# Designing a minibinder against a DUF234 domain-containing protein

The target is a DUF234 domain-containing protein from Burkholderiaceae.

Target sequence: MGDFSLTSIVLGYWNRPRDAQNAIEIDVVALDEDTQRIRFGSCKRSASKHTRSALAEFERHIERFMSTKEGRRVKGWPLTKALFSPVFPDEETRALTAAGYQSLDLPAYARILVSPRSA

Starting binder sequence: MRIEFFDPDFPLSLSFDDDDPDDLFKKAAAPMFVVAEKIRSSSDPEEREELRELLKKFIEVIEEFDRERR

Predicted complex (target, then binder):
């Protein structure tokens, strides 16, 4: 049985500072204390909305998070940046992987349900 | 809007704004990722089956919600 602790799942809207230049709005921040891994995610209903500008904003907010007290605690942990949409065309998946992002869509999750990965 | 996925080993409810077309995805993405990772790593067949049912429910809810808003 797996351990699903509260510290392994963190939903977005992480911080609410008084000025906007310190705002941190990340759709997914997931901490896995047992394996010391952190995952950031950005969600768009259409894969094409993960534009260069949207990804730059995502990266800025990650940098702000890593500068907070909470971010300093997980400094050095392996970091994954994930992009979520209902569907990613194969060409976009390859381009995003080459840019250092994991792309996840509903077909990818459905393949887990039917995968013959059992030992 | 609120959707409950009730599993004693993974208690989860999703609260999302159904007026924001992206919000369901924003709220479901991390739980789905964690569930998928646990399916791949678990050595317990009963745990894997429970997690697969949970993942299936996530996918069904998201697909139905997305279809209604097209």
């Amino acid at each position: 049985m797996g351990d699903f602790s509260l510290t392994s799942i963190v939903l977005g809207y992480w911080n609410r500072p008084r000025d906007a230049q310190n705002a941190i709005e990340i759709d997914v921040v997931a901490l896995d204390e047992d394996t010391q891994r952190i995952r950031f995610g950005s969600c768009k209903r259409s894969a094409s909305k993960h534009t260069r500008s949207a990804l730059a904003e995502f990266e800025r907010h990650i940098e702000r998070f890593m500068s907070t007290k909470e971010g300093r605690r997980v400094k050095g942990w392996p970091l994954t940046k994930a992009l979520f949409s209902p569907v990613f065309p194969d060409e976009e998946t390859r381009a995003l992987t080459a840019a250092g992002y994991q792309s996840l869509d509903l077909p990818a999750y459905a393949r887990i349900l039917v995968s013959p990965r059992s030992a | 809007m609120r959707i409950e996925f009730f599993d004693p080993d993974f208690p989860l409810s999703l609260s999302f704004d159904d007026d924001d077309p992206d919000d369901l995805f924003k709220k479901a993405a991390a739980p789905m990722f964690v569930v998928a990772e646990k399916i791949r790593s678990s050595s317990d067949p009963e745990e894997r089956e429970e997690l697969r049912e949970l993942l299936k429910k996530f996918i069904e809810v998201i697909e139905e919600f997305d279809r209604e808003r097209r």

All structures and binding outcomes here come from computation, not from experiment.

## Helices 1 and 2 of the binder

Candidate 1, A30V/K38R/L55K, is predicted to be deleterious relative to the starting design, which remains the parent sequence. The first two edits lie in helix 1, and the third puts a charge in place of a leucine in helix 2. Neither design can be placed reliably on the target, so contacts cannot explain the difference.

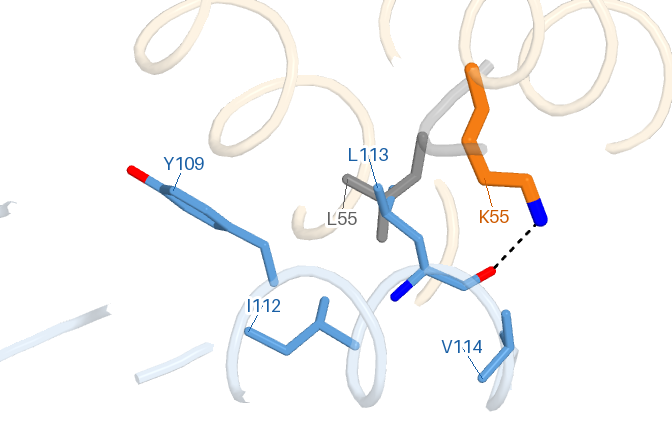
L55K near target Tyr109, Ile112 and Leu113, with the old side chain in gray, the new one in orange and target residues in blue. The close-ups each come from a single predicted structure, whose polar contacts are dashed; the description keeps to bonds found in a majority of the models.

Candidate 2, M32F/R40V/D44F/I59F, is also expected to hurt. It adds phenylalanines to both helices and the loop between them and removes two charges. The binding mode stays uncertain, suggesting that extra hydrophobic bulk is not enough to define an interface.

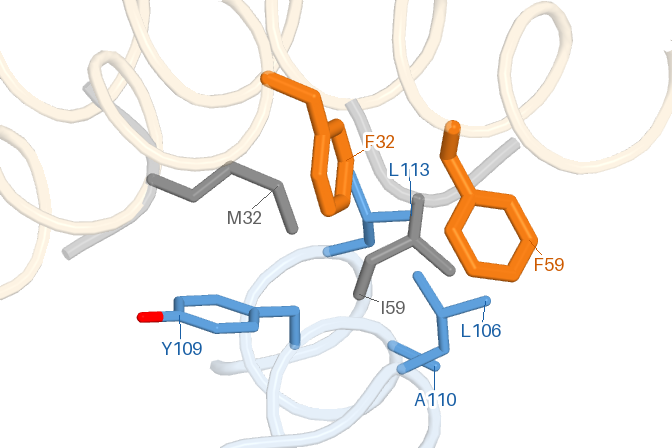
I59F and M32F, with target Leu106, Tyr109, Ala110 and Leu113.

Candidate 3, A29F/V35M in helix 1, is predicted to be neutral and is not kept. It does adopt a defined position, with binder Phe29 lying against target Cys43, Phe84, Ser85, Leu106 and Tyr109, while binder Met35 makes no lasting contact. An aromatic ring is a plausible match for this largely nonpolar patch, yet no overall gain follows.

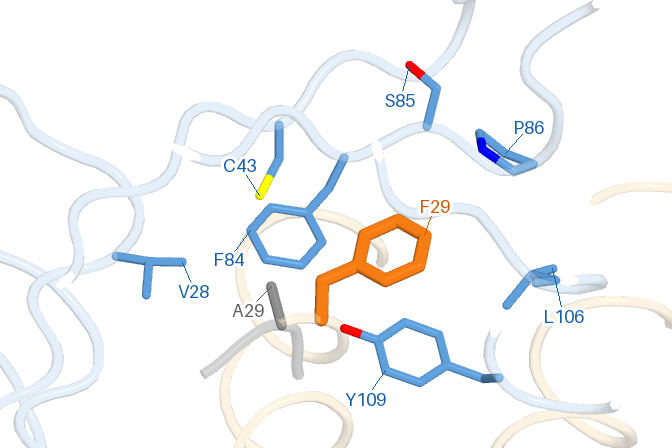
A29F, with target Cys43, Phe84, Ser85, Leu106 and Tyr109.

Candidate 4, M32L alone, is predicted to be tolerated, with no gain over the parent sequence, and is set aside. Exchanging one hydrophobic helix 1 side chain for another of similar size leaves the binder's placement unresolved.

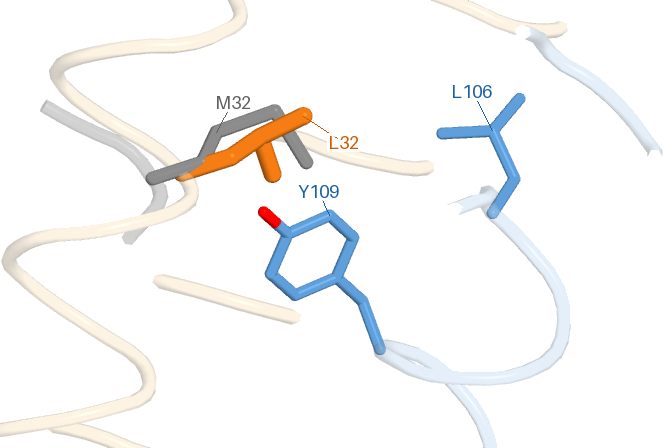
M32L, with target Leu106 and Tyr109.

Candidate 5, F33S/E47Q/L55Y, is disfavored by the calculation. Helix 1 loses an aromatic ring, while helix 2 gains one and loses a negative charge. With no dependable model of either complex, the cause remains open.

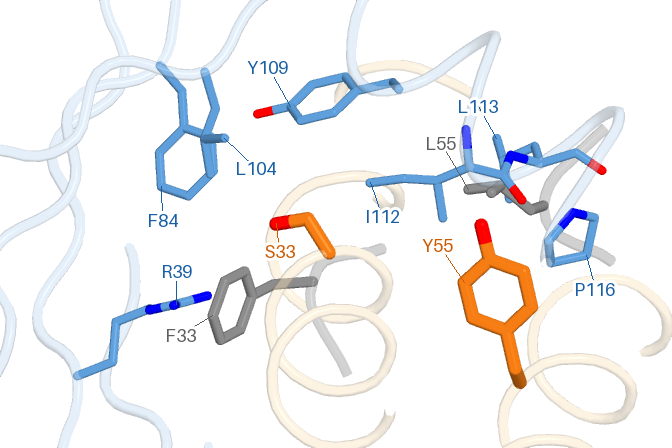
F33S and L55Y, with target Arg39, Phe84, Leu104, Tyr109, Ile112 and Leu113.

Candidate 6, F10L/E47R/K56A, is expected to make little difference and is not carried forward. Binder Leu10, in a loop, grazes target Leu6 and Ile9. In binder helix 2, Arg47 finds no stable partner, and Ala56 rests against target Leu113, a reasonable neighbor for a methyl group.

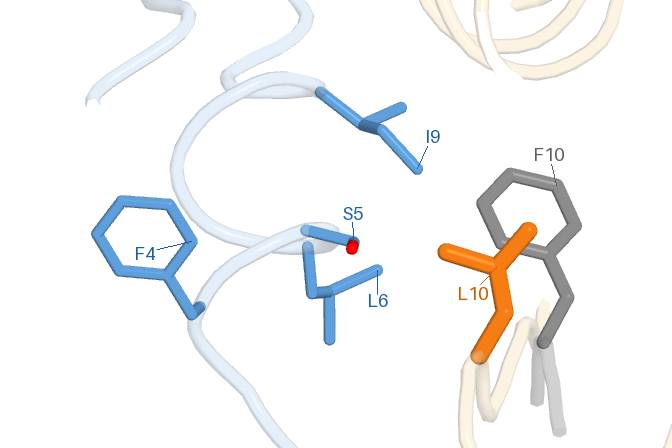
F10L, with target Phe4, Ser5, Leu6 and Ile9.

Candidate 7, V34L, is likewise predicted to be neutral. The longer helix 1 side chain makes a hydrophobic contact with target Leu6, but this brings no clear advantage, and the starting design is still the parent sequence.

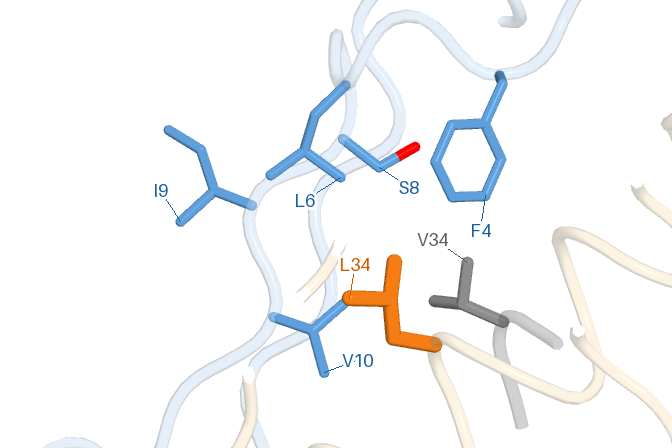
V34L, with target Phe4, Leu6, Ser8, Ile9 and Val10.

## The target's strands and the helix around Tyr109

Candidate 8, M32L/E37W/K56A/R69I, is predicted to be beneficial and becomes the parent sequence. Unlike the start, it has a well-defined placement. Binder Trp37 lies across target strand residues Ala30, Leu31, Asp32, Arg37 and Arg39, where its broad ring can cover both nonpolar groups and the stems of charged side chains. Binder Leu32 meets target Phe84 and Tyr109, binder Ala56 meets target Leu113, and binder Ile69 leans on target Arg45.

M32L and K56A each appear in an earlier neutral candidate, which points toward E37W, R69I or the combination. The tryptophan's wide footprint makes it a plausible contributor, but no candidate isolates it.

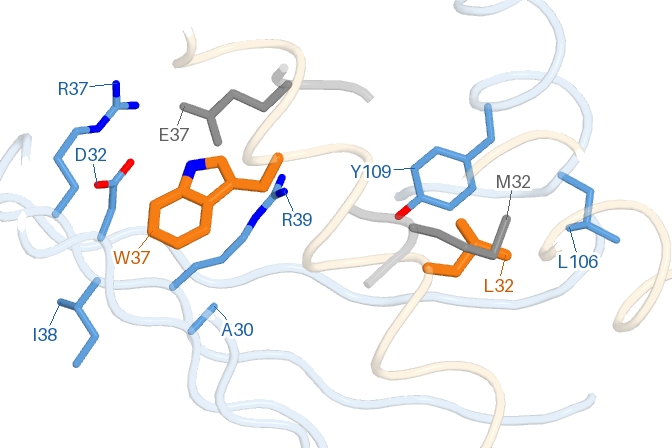
E37W and M32L, with target Ala30, Asp32, Arg37, Arg39, Leu106 and Tyr109.

Candidate 9, L12V/F33M/I69N, is expected to help, and all three edits are kept. Binder Phe33 is nestled among target Val28, Gly41, Cys43, Ala82, Phe84 and Leu104, whereas its methionine replacement only brushes target Val10, Val28, Ala30, Arg39 and Tyr109. Shortening binder Leu12 gives up a contact with target Phe4, and binder Asn69 trades packing against target Arg45 for a backbone hydrogen bond to it.

The binder also shifts. Its Phe25 leaves target Phe84, and its Lys26 moves away from target Cys43 and the similarly charged Lys44. Reduced repulsion or a more flexible side chain at binder position 33 might help, but with so much packing lost, the contacts do not readily explain the gain.

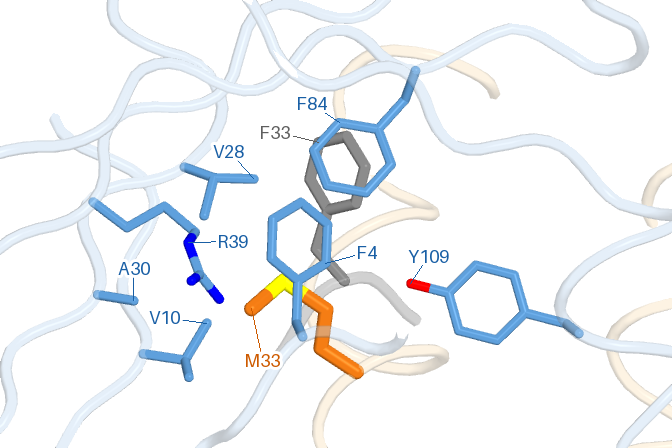
F33M, with target Val10, Val28, Ala30, Arg39, Phe84 and Tyr109.

Candidate 10, I59L in helix 2, is predicted to be deleterious, so isoleucine stays. Leucine keeps the contacts with target Tyr109 and Ala110 and adds Leu113. Elsewhere, binder Pro21 reaches target Arg45, binder Phe25 regains target Phe84, and binder Trp37 hydrogen-bonds to the backbone of target Phe4. These additions do not account for the setback; isoleucine's branching may simply fit this target helix better.

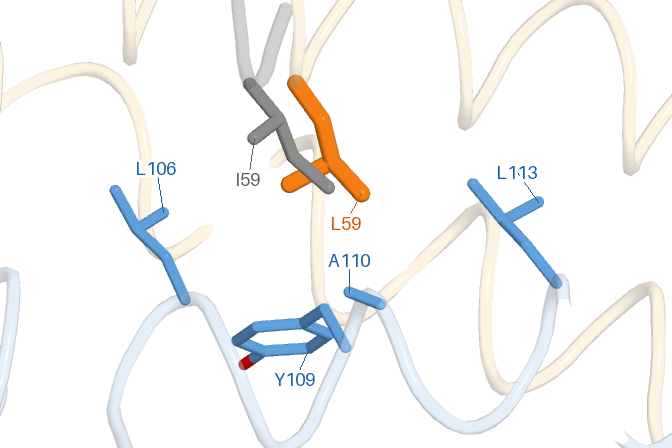
I59L, with target Leu106, Tyr109, Ala110 and Leu113.

## Around target Arg45, Pro86 and Leu113

Candidate 11, F25L/M33V/R40Q/L55N, is predicted to be severely damaging. In the parent sequence, binder Phe25 sits against target Arg45 and Pro86, and binder Leu55 against target Tyr109, Ile112 and Leu113. Binder Met33 and Arg40 make only glancing contacts, the latter with target Asp3. The candidate has no reliable placement. Losing the ring and putting a polar amide against a hydrophobic patch are plausible causes, though the four edits cannot be separated.

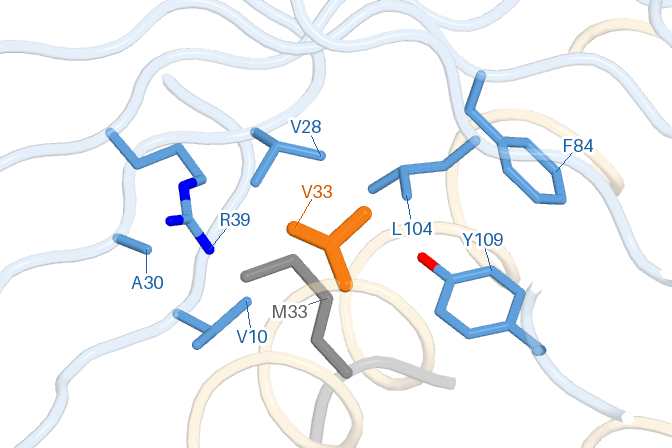
M33V, with target Val10, Val28, Ala30, Phe84, Leu104 and Tyr109.

Candidate 12, F25D/A36Y/I59Y/R70E, is strongly disfavored by the calculation, and it too lacks a defined binding mode. A carboxylate replaces the packed ring of binder Phe25. Tyrosines replace binder Ala36 and Ile59, which both adjoin target Tyr109 and may have little room to grow. Binder Arg70 only skims target Arg45, and any attraction gained by reversing its charge fails to rescue the set.

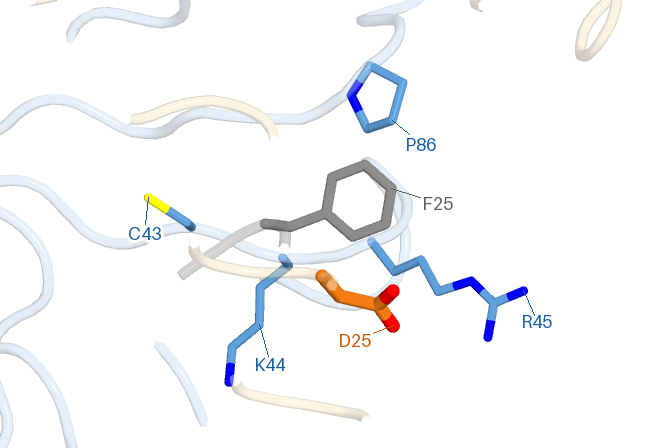
F25D in an overlay of the two designs, with target Cys43, Lys44, Arg45 and Pro86.

Candidate 13, A36I/R52L, is expected to hurt greatly, and its position on the target becomes uncertain. Binder Arg52 lies along target Leu113 and hydrogen-bonds to the backbone of target Ile112 and Leu113, near the end of their helix. A leucine side chain cannot make those bonds. Isoleucine in place of binder Ala36 may also crowd target Tyr109, so either edit could be responsible.

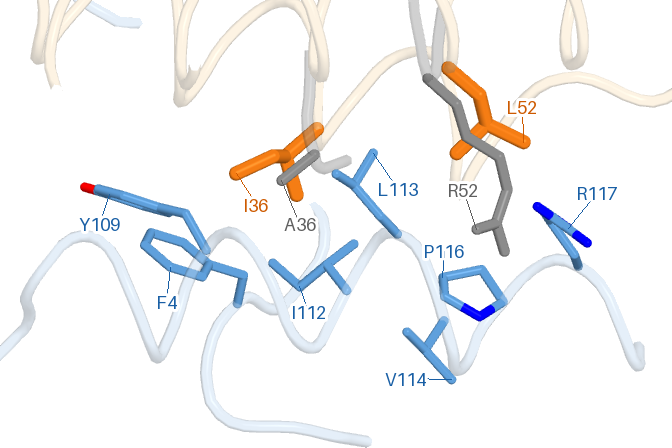
R52L and A36I, with target Tyr109, Ile112, Leu113 and Val114.

Candidate 14, F25Y/L55F/D66I, is predicted to be highly deleterious, again leaving the parent sequence unchanged. It adds a hydroxyl to the ring facing target Arg45 and Pro86, enlarges the side chain facing target Ile112 and Leu113, and removes the salt bridge from binder Asp66 to target Arg45. No trustworthy placement remains, so poor steric fit is only a possible explanation.

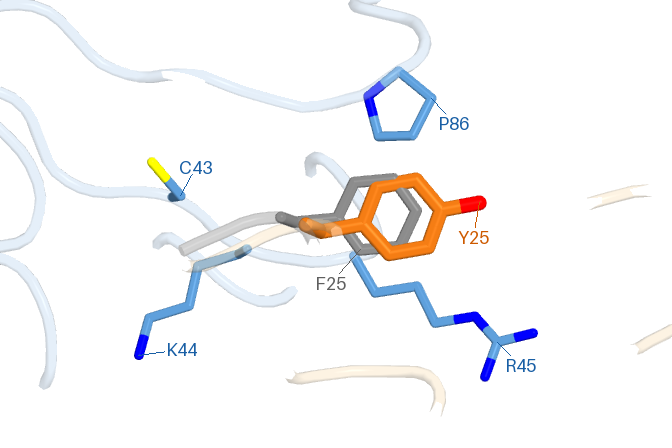
F25Y, with target Cys43, Lys44, Arg45 and Pro86.

Candidate 15, D66H in helix 2, is predicted to be advantageous and becomes the parent sequence. The salt bridge to target Arg45 gives way to histidine packing against target Pro86. Aromatic rings often sit well on proline, and this contact may be worth more than an ion pair that competes with water. The result also suggests that losing the salt bridge does not by itself explain candidate 14.

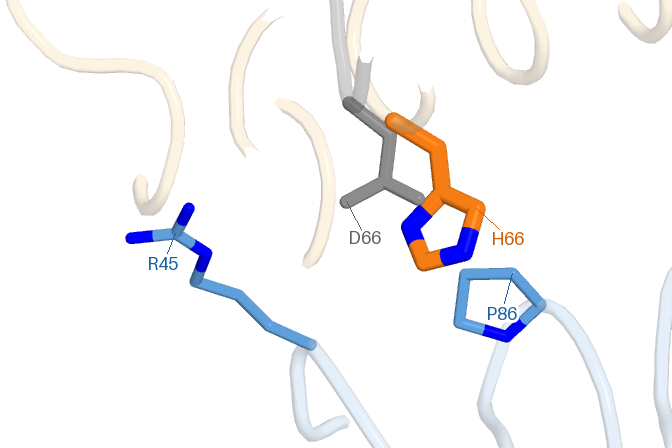
D66H, with target Arg45 and Pro86.

## The target's N-terminal loop

Candidate 16, P31E/K38R in helix 1, is favored by the calculation and is kept. Binder position 31 has no persistent target contact before or after, while binder Arg38 reaches target Leu6, which the lysine does not engage. The binder shifts: its Phe25 gains target Cys43 and Phe84, its Lys26 forms a salt bridge with target Asp27, and its Trp37 lets go of target Ser5 and Leu6.

Removing a proline may let helix 1 settle into a more regular shape, but neither edit is tested alone. K38R also appears in the disfavored candidate 1, so it does not guarantee a gain.

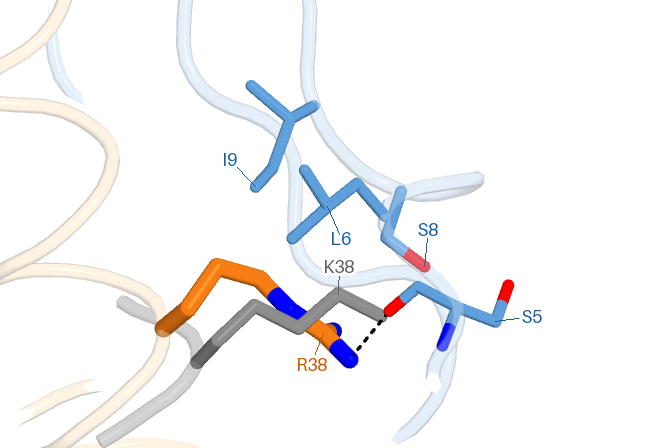
K38R in an overlay of the two designs, with target Ser5, Leu6, Ser8 and Ile9.

## The whole interface

Candidate 16 is the best design overall, with a confidently modelled interface and a large predicted advantage over the start. It carries L12V/P31E/M32L/F33M/E37W/K38R/K56A/D66H/I69N.

Final binder sequence: MRIEFFDPDFPVSLSFDDDDPDDLFKKAAAELMVVAWRIRSSSDPEEREELRELLAKFIEVIEEFHRENR

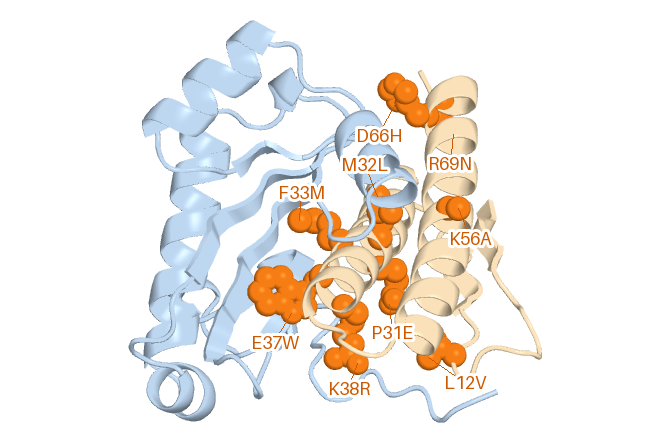
The final complex, with the target in pale blue, the binder in pale orange and side chains that differ from the start as orange spheres.

The predictions favor a binder that lays two largely hydrophobic helical faces on this target. In helix 1, they favor a phenylalanine at 25 beside target Cys43, Phe84 and Pro86, leucine at 32 and methionine at 33 around target Tyr109, and a small alanine at 36 against the same ring. A broad aromatic, binder Trp37, covers the target strands around Ala30 and Arg39, while binder Val12 and Arg38 meet target Leu6.

In helix 2, the preferred side chains are aliphatic: binder Leu55, Ala56, Ile59 and Ile62 together cover the target helix from Leu106 to Leu113. Further along, histidine at 66, against target Pro86, is favored over aspartate. Polar contacts complete the modelled interface. Binder Arg52 bonds to the target backbone around Leu113, and binder Asp22, Lys26 and Ser41 pair with target Arg45, Asp27 and Asp32, respectively.

The clearest edit to avoid is I59L, which is disfavored on its own despite adding contacts. The predictions also argue against replacing binder Phe25, Arg52 or Leu55 and against enlarging binder Ala36, although that evidence comes only from candidates carrying several edits at once.